The target is a type II toxin-antitoxin system toxin of the RelE/ParE family, from Brevundimonas.

Target sequence: MNIVSIKNKAVQALFDGADPAKVKGLAPAVAKKIHQQMSFLEAADTIKKVADSFANWKVHELTPRYPGKWSLTVTGNWRLTFYLDKATGEITDMDYEDYH

Starting minibinder sequence: RRRRRRRRRRRRRRRRRRRRRRRKRVLYFFFAAYYEEYDEDDDSPQARKIREALREIRRTAYDDDVETLRALMQQLFDLLKEAQ

Predicted complex (target, then binder):
């Protein structure tokens, strides 16, 4: 799939090649996890491949409130979220959110 | 999103594809450079395959062959999944 836009500045910095250990606003372990998740999202053809490959990421769509929005577990209650167009494989508005 | 109308702008689509390909190479290179979940003293066949995959990604990241890099990343994730 293709990450087209990112809302979170720290996640954008990781996507641009920042050292995960030096990203402001993210603990190093968190930054490494997000970087891994972004790398696999870029490598995978479908969201199903991602969900099947890492069950502990608890990949799911945020229906019914946010159709087309997906969530991956990063740590605790924190999620990597994004909108996915399944027809194009385009990922937009990627963010790092606290979901209580 | 107006996906059909964006496809009519063929020259801008070529620039976007080239930018996305470069972005993927940068992302994969830095993943391989910062990956720390392997033990250099682990002599198992699985650990050797993971180390070899990481070295190949780092070497290939300088090539303009993003499809090879993407395949190497998929192999690495399959190896990492099996190691869980």
């Amino acid at each position: 799939m293709n990450i087209v836009s990112i809302k979170n500045k720290a996640v954008q910095a990781l996507f641009d090649g920042a050292d995960p250990a030096k990203v402001k606003g993210l603990a190093p372990a968190v930054a490494k996890k997000i970087h891994q998740q972004m790398s696999f999202l870029e490598a995978a053809d479908t969201i199903k491949k991602v969900a099947d490959s890492f069950a502990n990421w608890k990949v799911h769509e945020l229906t019914p409130r946010y159709p087309g929005k997906w969530s991956l577990t990063v740590t605790g209650n924190w999620r990597l979220t994004f909108y996915l167009d399944k027809a194009t494989g385009e990922i937009t508005d990627m963010d790092y959110e606290d979901y209580h | 999103r107006r996906r059909r109308r964006r496809r009519r702008r063929r020259r801008r689509r070529r620039r976007r594809r080239r930018r996305r390909r470069r972005r993927k190479r940068v992302l994969y290179f830095f993943f391989a450079a910062y990956y720390e979940e392997y033990d250099e003293d682990d002599d198992s066949p699985q650990a050797r395959k993971i180390r070899e995959a990481l070295r190949e990604i780092r070497r290939t990241a300088y090539d303009d062959d993003v499809e090879t890099l993407r395949a190497l990343m998929q192999q690495l994730f399959d190896l990492l999944k099996e190691a869980q």

All structures and binding effects described here come from computation, and none has been measured.

The first design makes the changes R1Y and V26A in the binder. R1 has no lasting contact with the target, and V26, in helix 1, only grazes target D16 and G17. Predicted affinity is about the same, and the starting sequence remains the parent, the best design so far. The variant cannot be placed reliably on the target, so its contacts are unknown.

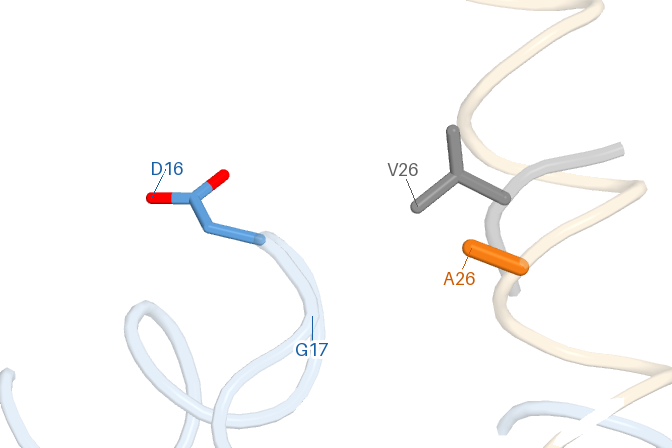
V26A near target D16 and G17, with the old side chain in gray, the new one in orange and target residues in blue. Dashes in these pictures mark polar contacts in a single prediction; some don't hold up in repeat predictions, and the text doesn't count them.

The next design combines K24E, Y28A, E36R and R70K. Binder K24 hydrogen-bonds to target N2 and pairs with E42, Y28 rests on target A43, and R70 in helix 3 engages target A43 and D45. Binder E36 is free. The design scores below the parent and is dropped. Its placement is uncertain. A glutamate facing target E42 could be repulsive, but the accompanying changes may matter as much.

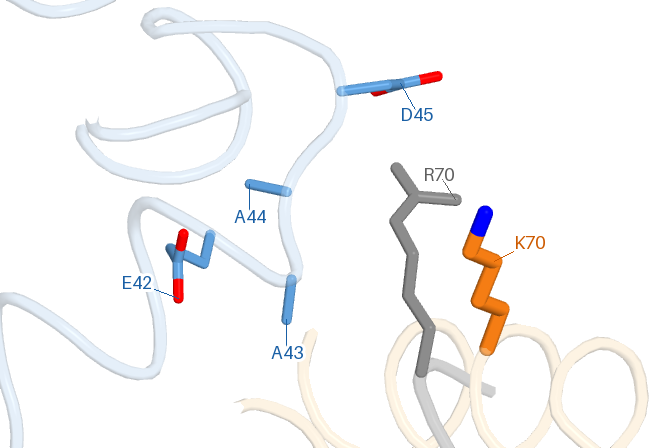
R70K beside target E42, A43, A44 and D45.

F30V shrinks a helix 1 side chain that lies against target G17, while Y38Q alters a loop residue with no steady contact. Predicted affinity increases, and this design becomes the parent. V30 now meets target H35 and Q38 stays unengaged. Binder Y28 gains target S39, while binder Q84 leaves F54. The smaller side chain may let the helix settle differently, although the two changes are not tested apart.

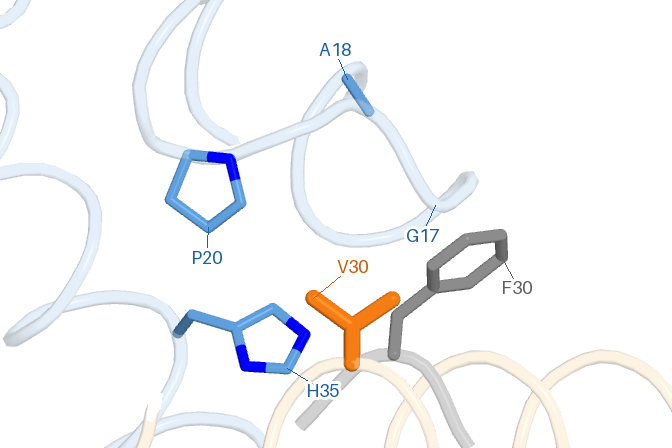
F30V with target G17, A18, P20 and H35.

F77E replaces a helix 3 ring that sits among target F40, A43, A44, S53 and F54. Predicted affinity decreases sharply, so F77 stays. No dependable binding mode emerges. The patch is largely nonpolar, and a carboxylate would probably have to shed water there without finding a compensating partner.

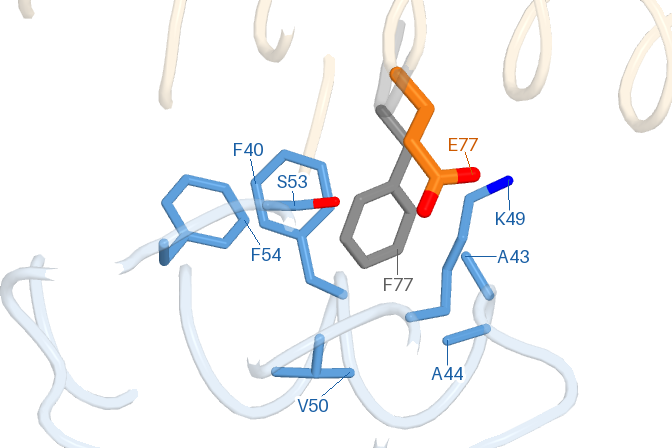
F77E laid onto the parent's pose, among target F40, A43, A44, S53 and F54.

One turn along helix 3, K81E reverses the charge of a residue touching target S53. The design scores far below the parent and is set aside. Its position on the target is unresolved, but repulsion from the nearby target D52 is a plausible cause.

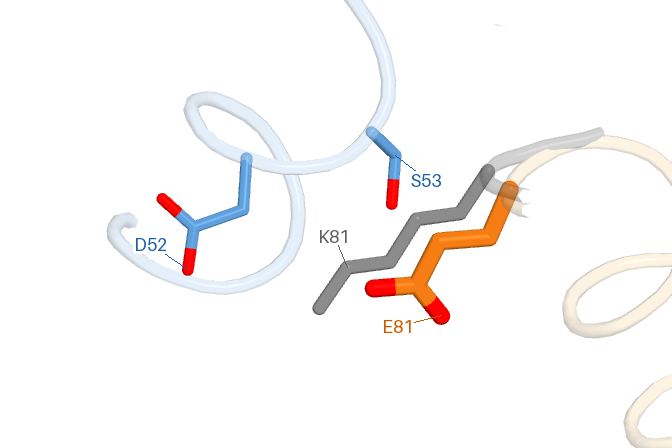
K81E laid onto the parent's pose, beside target D52 and S53.

F31I exchanges a helix 1 ring, in contact with target Q36, S39 and F40, for a branched aliphatic side chain. The change is expected to enhance affinity and is carried forward. I31 makes no steady contact itself, and the binder shifts. Binder R22 now hydrogen-bonds to the backbone of target I3 and forms a salt bridge with E42, which binder V26 also touches. Binder R23 and L27 leave target F15, and K24 leaves N2. Removing the ring seems to permit a better overall seating.

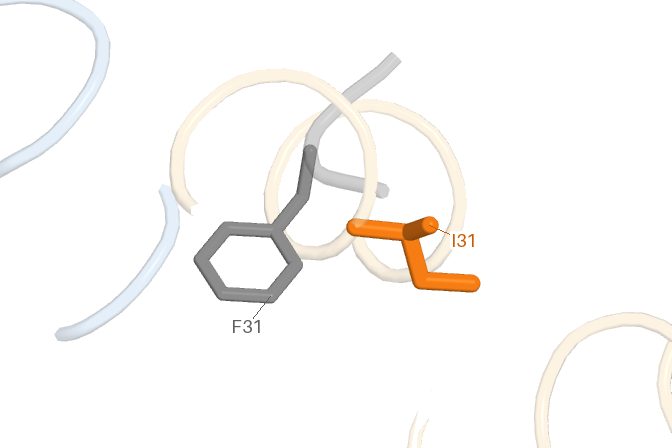
F31I, with the old binder laid onto the new pose and no target residue close enough to be drawn.

D78A removes a helix 3 carboxylate that forms a salt bridge with target K49. Predicted affinity falls steeply, and the parent is kept. The variant has no well-defined pose. Alanine cannot balance the lysine's charge, which suggests that this ion pair helps to hold the helix in place.

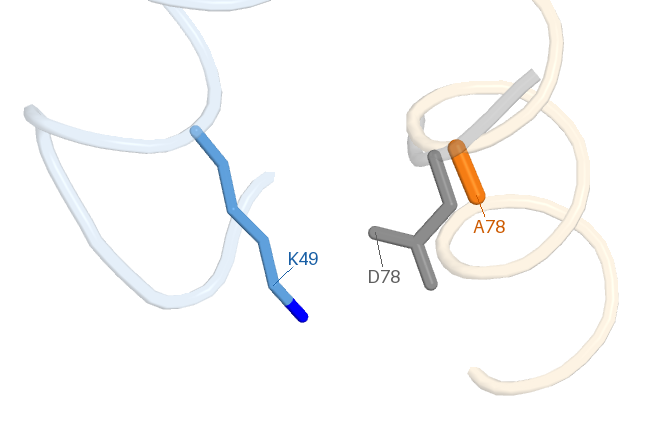
D78A opposite target K49.

R22W, V30E, E37N and K81E are made together. In the parent, R22 engages target I3 and E42, V30 lies on target S39 and F40, E37 engages target K33 and Q36, and K81 pairs with target D52. The combination is expected to reduce affinity greatly and is discarded. It finds no reliable placement. K81E was already damaging alone, and lost ion pairs or a charge beside target F40 may add to the cost.

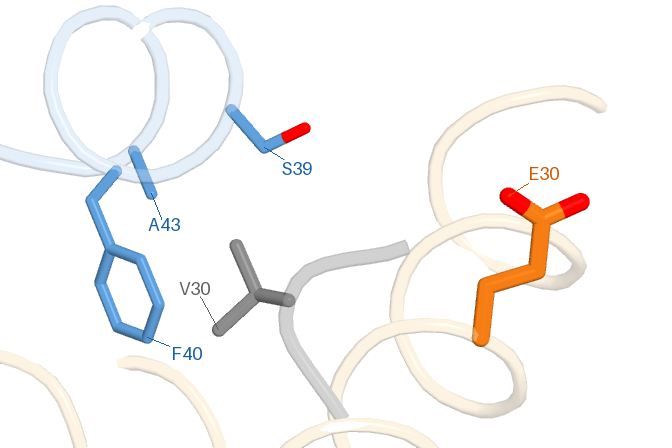
V30E laid onto the parent's pose, near target S39, F40 and A43.

Another design carries K24I, L27A, Y34W and E40K. Of the old binder residues, only Y34 in helix 1 holds a steady contact at this stage, with target F40. The design scores above the parent and replaces it. W34 spans target Q36, F40 and F54, A27 touches target S39, and I24 and K40 remain unengaged. Binder Q74 gains target A44 and trades its side-chain bond with D45 for a backbone one, while F77 reaches target V50. Hydrogen bonds from binder R22 to target I3 and from binder E37 to target Q36 are lost. The larger indole may cover the aromatic patch better, but no single change can be credited.

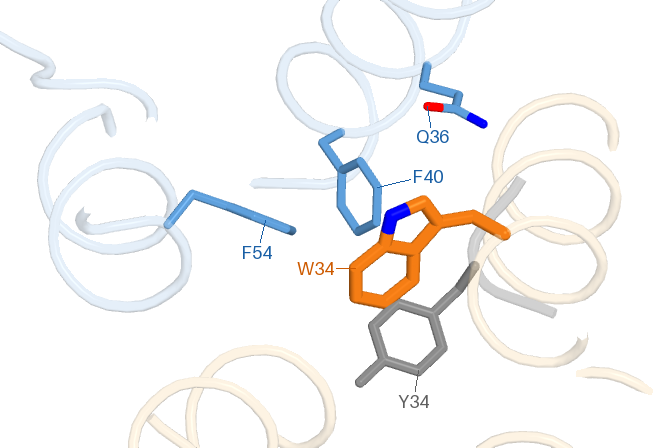
Y34W against target Q36, F40 and F54.

R23V, I31T, E37D and K81M follow. Binder R23, E37 and K81 form salt bridges with target E42, K32 and D52, respectively, and I31 now touches target F40. Predicted affinity decreases greatly, and none of the changes is kept. The resulting pose is uncertain. The design removes positive charges, shortens an acidic side chain and puts a hydroxyl by a nonpolar surface, and these effects cannot be separated.

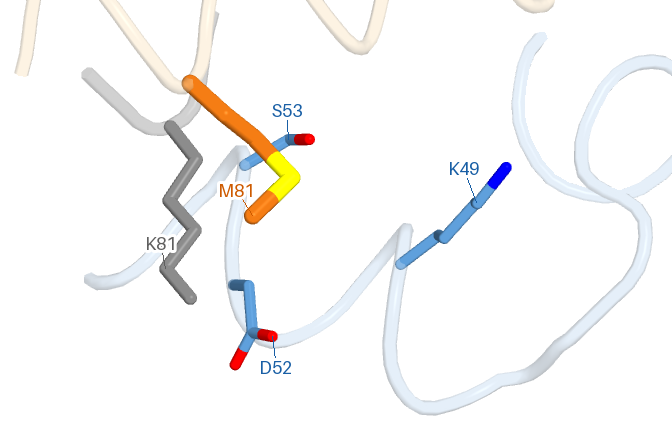
K81M near target K49, D52 and S53.

D78W puts a large aromatic group in place of the aspartate paired with target K49. This design scores far below the parent, which stands. W78 finds no lasting partner, and binder R70 loses its salt bridge to target D45, although R23 gains a hydrogen bond to the backbone of target F15. Since small and large neutral side chains both fare poorly here, the missing charge is the likelier explanation.

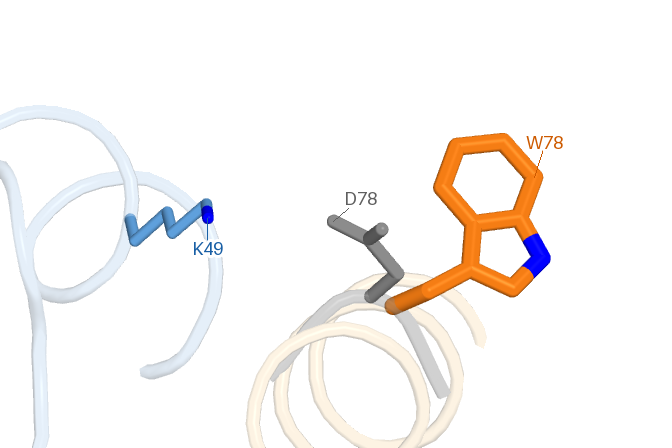
D78W opposite target K49.

The next changes are R20V, R23Q, A27S and R70K. Binder R20 is free, R23 pairs with target E42, A27 touches target S39, and R70 pairs with target D45. A large loss of affinity is predicted, and the design is dropped. No clear pose results. Glutamine cannot form the E42 salt bridge, and lysine keeps arginine's charge without its broad hydrogen-bonding group, so either could contribute.

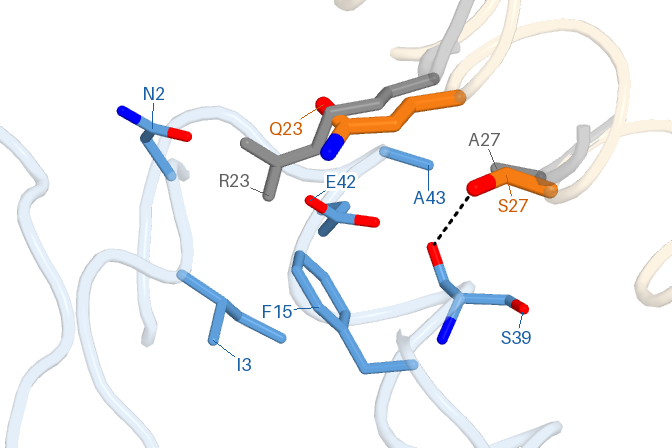
R23Q and A27S with target N2, I3, F15, S39, E42 and A43.

R20Y, V30T, W34F and F77Q alter the unengaged R20 along with much of the binder's nonpolar face. V30 touches target Q36 and S39, and W34 covers target Q36, F40 and F54. F77 lies among target F40, A43, A44, K49 and V50, with a backbone hydrogen bond to S53. Predicted affinity drops sharply, leaving the parent in place. The variant cannot be positioned with confidence. A polar residue at 77 is a likely contributor, given F77E, though it is not isolated here.

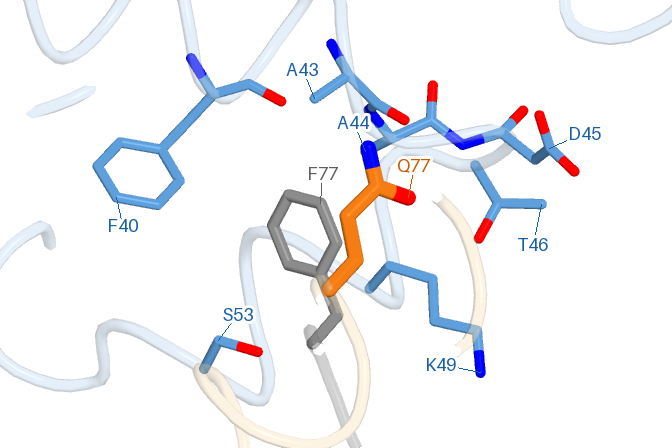
F77Q laid onto the parent's pose, with target F40, A43, A44, K49 and S53.

I31Y and D78Q replace the binder residues that meet target F40 and K49, respectively. The pair is expected to reduce affinity strongly and is not retained. Neither new side chain makes a steady contact, and binder Q74 leaves target A44 and moves from the backbone of D45 to its side chain. The result fits a need for charge at 78, but restoring a ring at 31 may also be unfavorable.

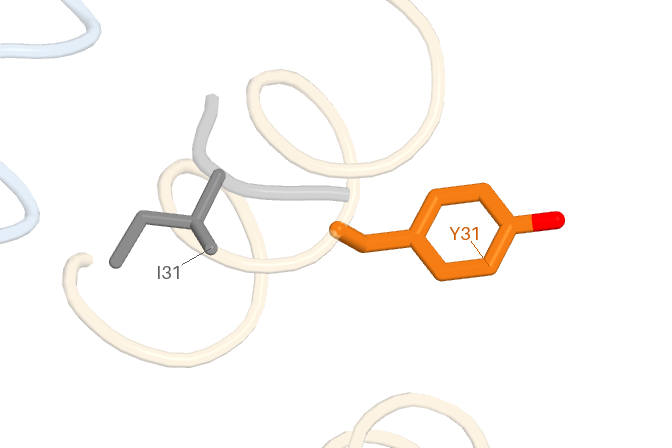
I31Y, with the old binder laid onto the new pose and no target residue close enough to be drawn.

K81N substitutes a short, neutral amide for the lysine paired with target D52. Predicted affinity is essentially unchanged, and the parent keeps K81. N81 still touches D52, without the salt bridge, while binder I31 gains target S39 and Q74 gains target K49. This ion pair therefore appears dispensable, and the cost of K81E more likely comes from adding a negative charge.

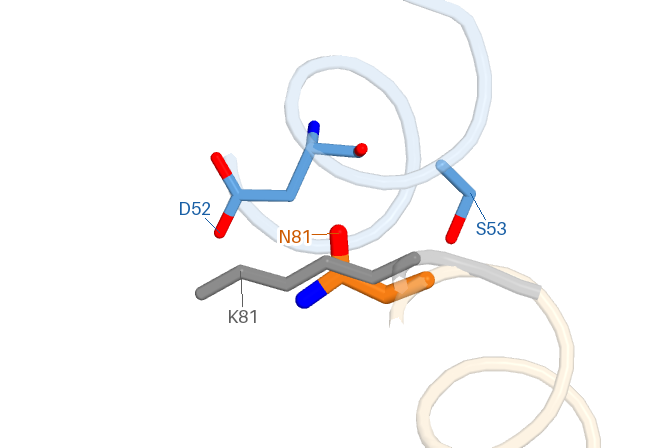
K81N beside target D52 and S53.

D64E lengthens by one methylene a binder loop residue that has no steady target contact. Predicted affinity increases greatly, and the design becomes the parent. E64 is also out of contact. Elsewhere, binder R22 comes to lie against target F15 and hydrogen-bonds to its backbone, and binder E36 pairs with target K32. The effect is presumably indirect, and the contacts do not show how it arises.

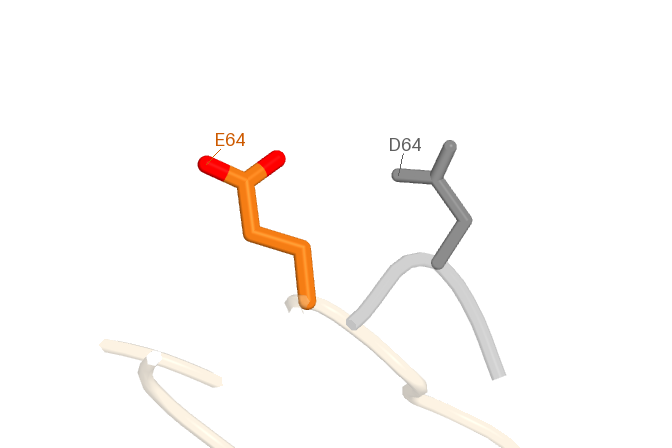
D64E, with no target residue close enough to be drawn.

M73K introduces a charge at a helix 3 position resting on target A43. The design scores level with the parent, so M73 is retained. K73 keeps the same contact, probably because the hydrocarbon part of lysine can stand in for methionine while its amine stays in water.

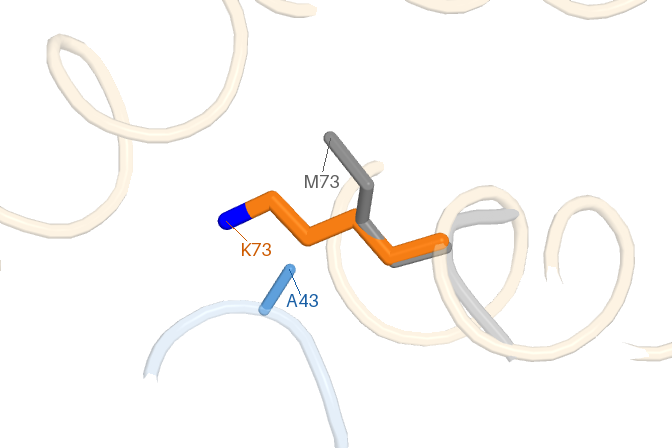
M73K against target A43.

The best design overall is the one obtained with D64E, and it scores far above the start, with a confidently predicted interface. It carries K24I, L27A, F30V, F31I, Y34W, Y38Q, E40K and D64E.

Final sequence: RRRRRRRRRRRRRRRRRRRRRRRIRVAYFVIAAWYEEQDKDDDSPQARKIREALREIRRTAYDEDVETLRALMQQLFDLLKEAQ

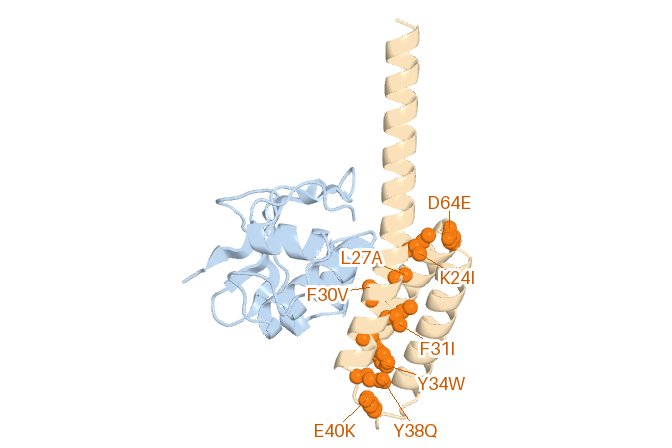
The final complex, with the target in pale blue, the binder in pale orange and side chains that differ from the start as orange spheres.

The predictions favor a binder that covers the target's nonpolar patch around F40, A43, A44 and V50 and complements the charges at its rim. The clearest preferences lie in binder helix 3: a hydrophobic ring at 77 and a carboxylate at 78, facing target K49. Position 81, beside target D52, accepts lysine or asparagine, and position 73 accepts methionine or lysine. In the final model, binder R70 and Q74 engage target D45, L80 touches target F54, and Q84 bonds to the target backbone at D52 and A55, though none of these is tested alone.

In binder helix 1, the favored design has compact aliphatic residues at 26 and 30, F29 against target H35, R22 at target F15 and E42, and E36 opposite target K32. Isoleucine is preferred to phenylalanine at 31 and glutamate to aspartate at 64, apparently through indirect effects. W34 arrives with a predicted gain but is not among the final steady contacts. The predictions argue against a polar side chain at 77, a neutral one at 78 and a negative charge at 81.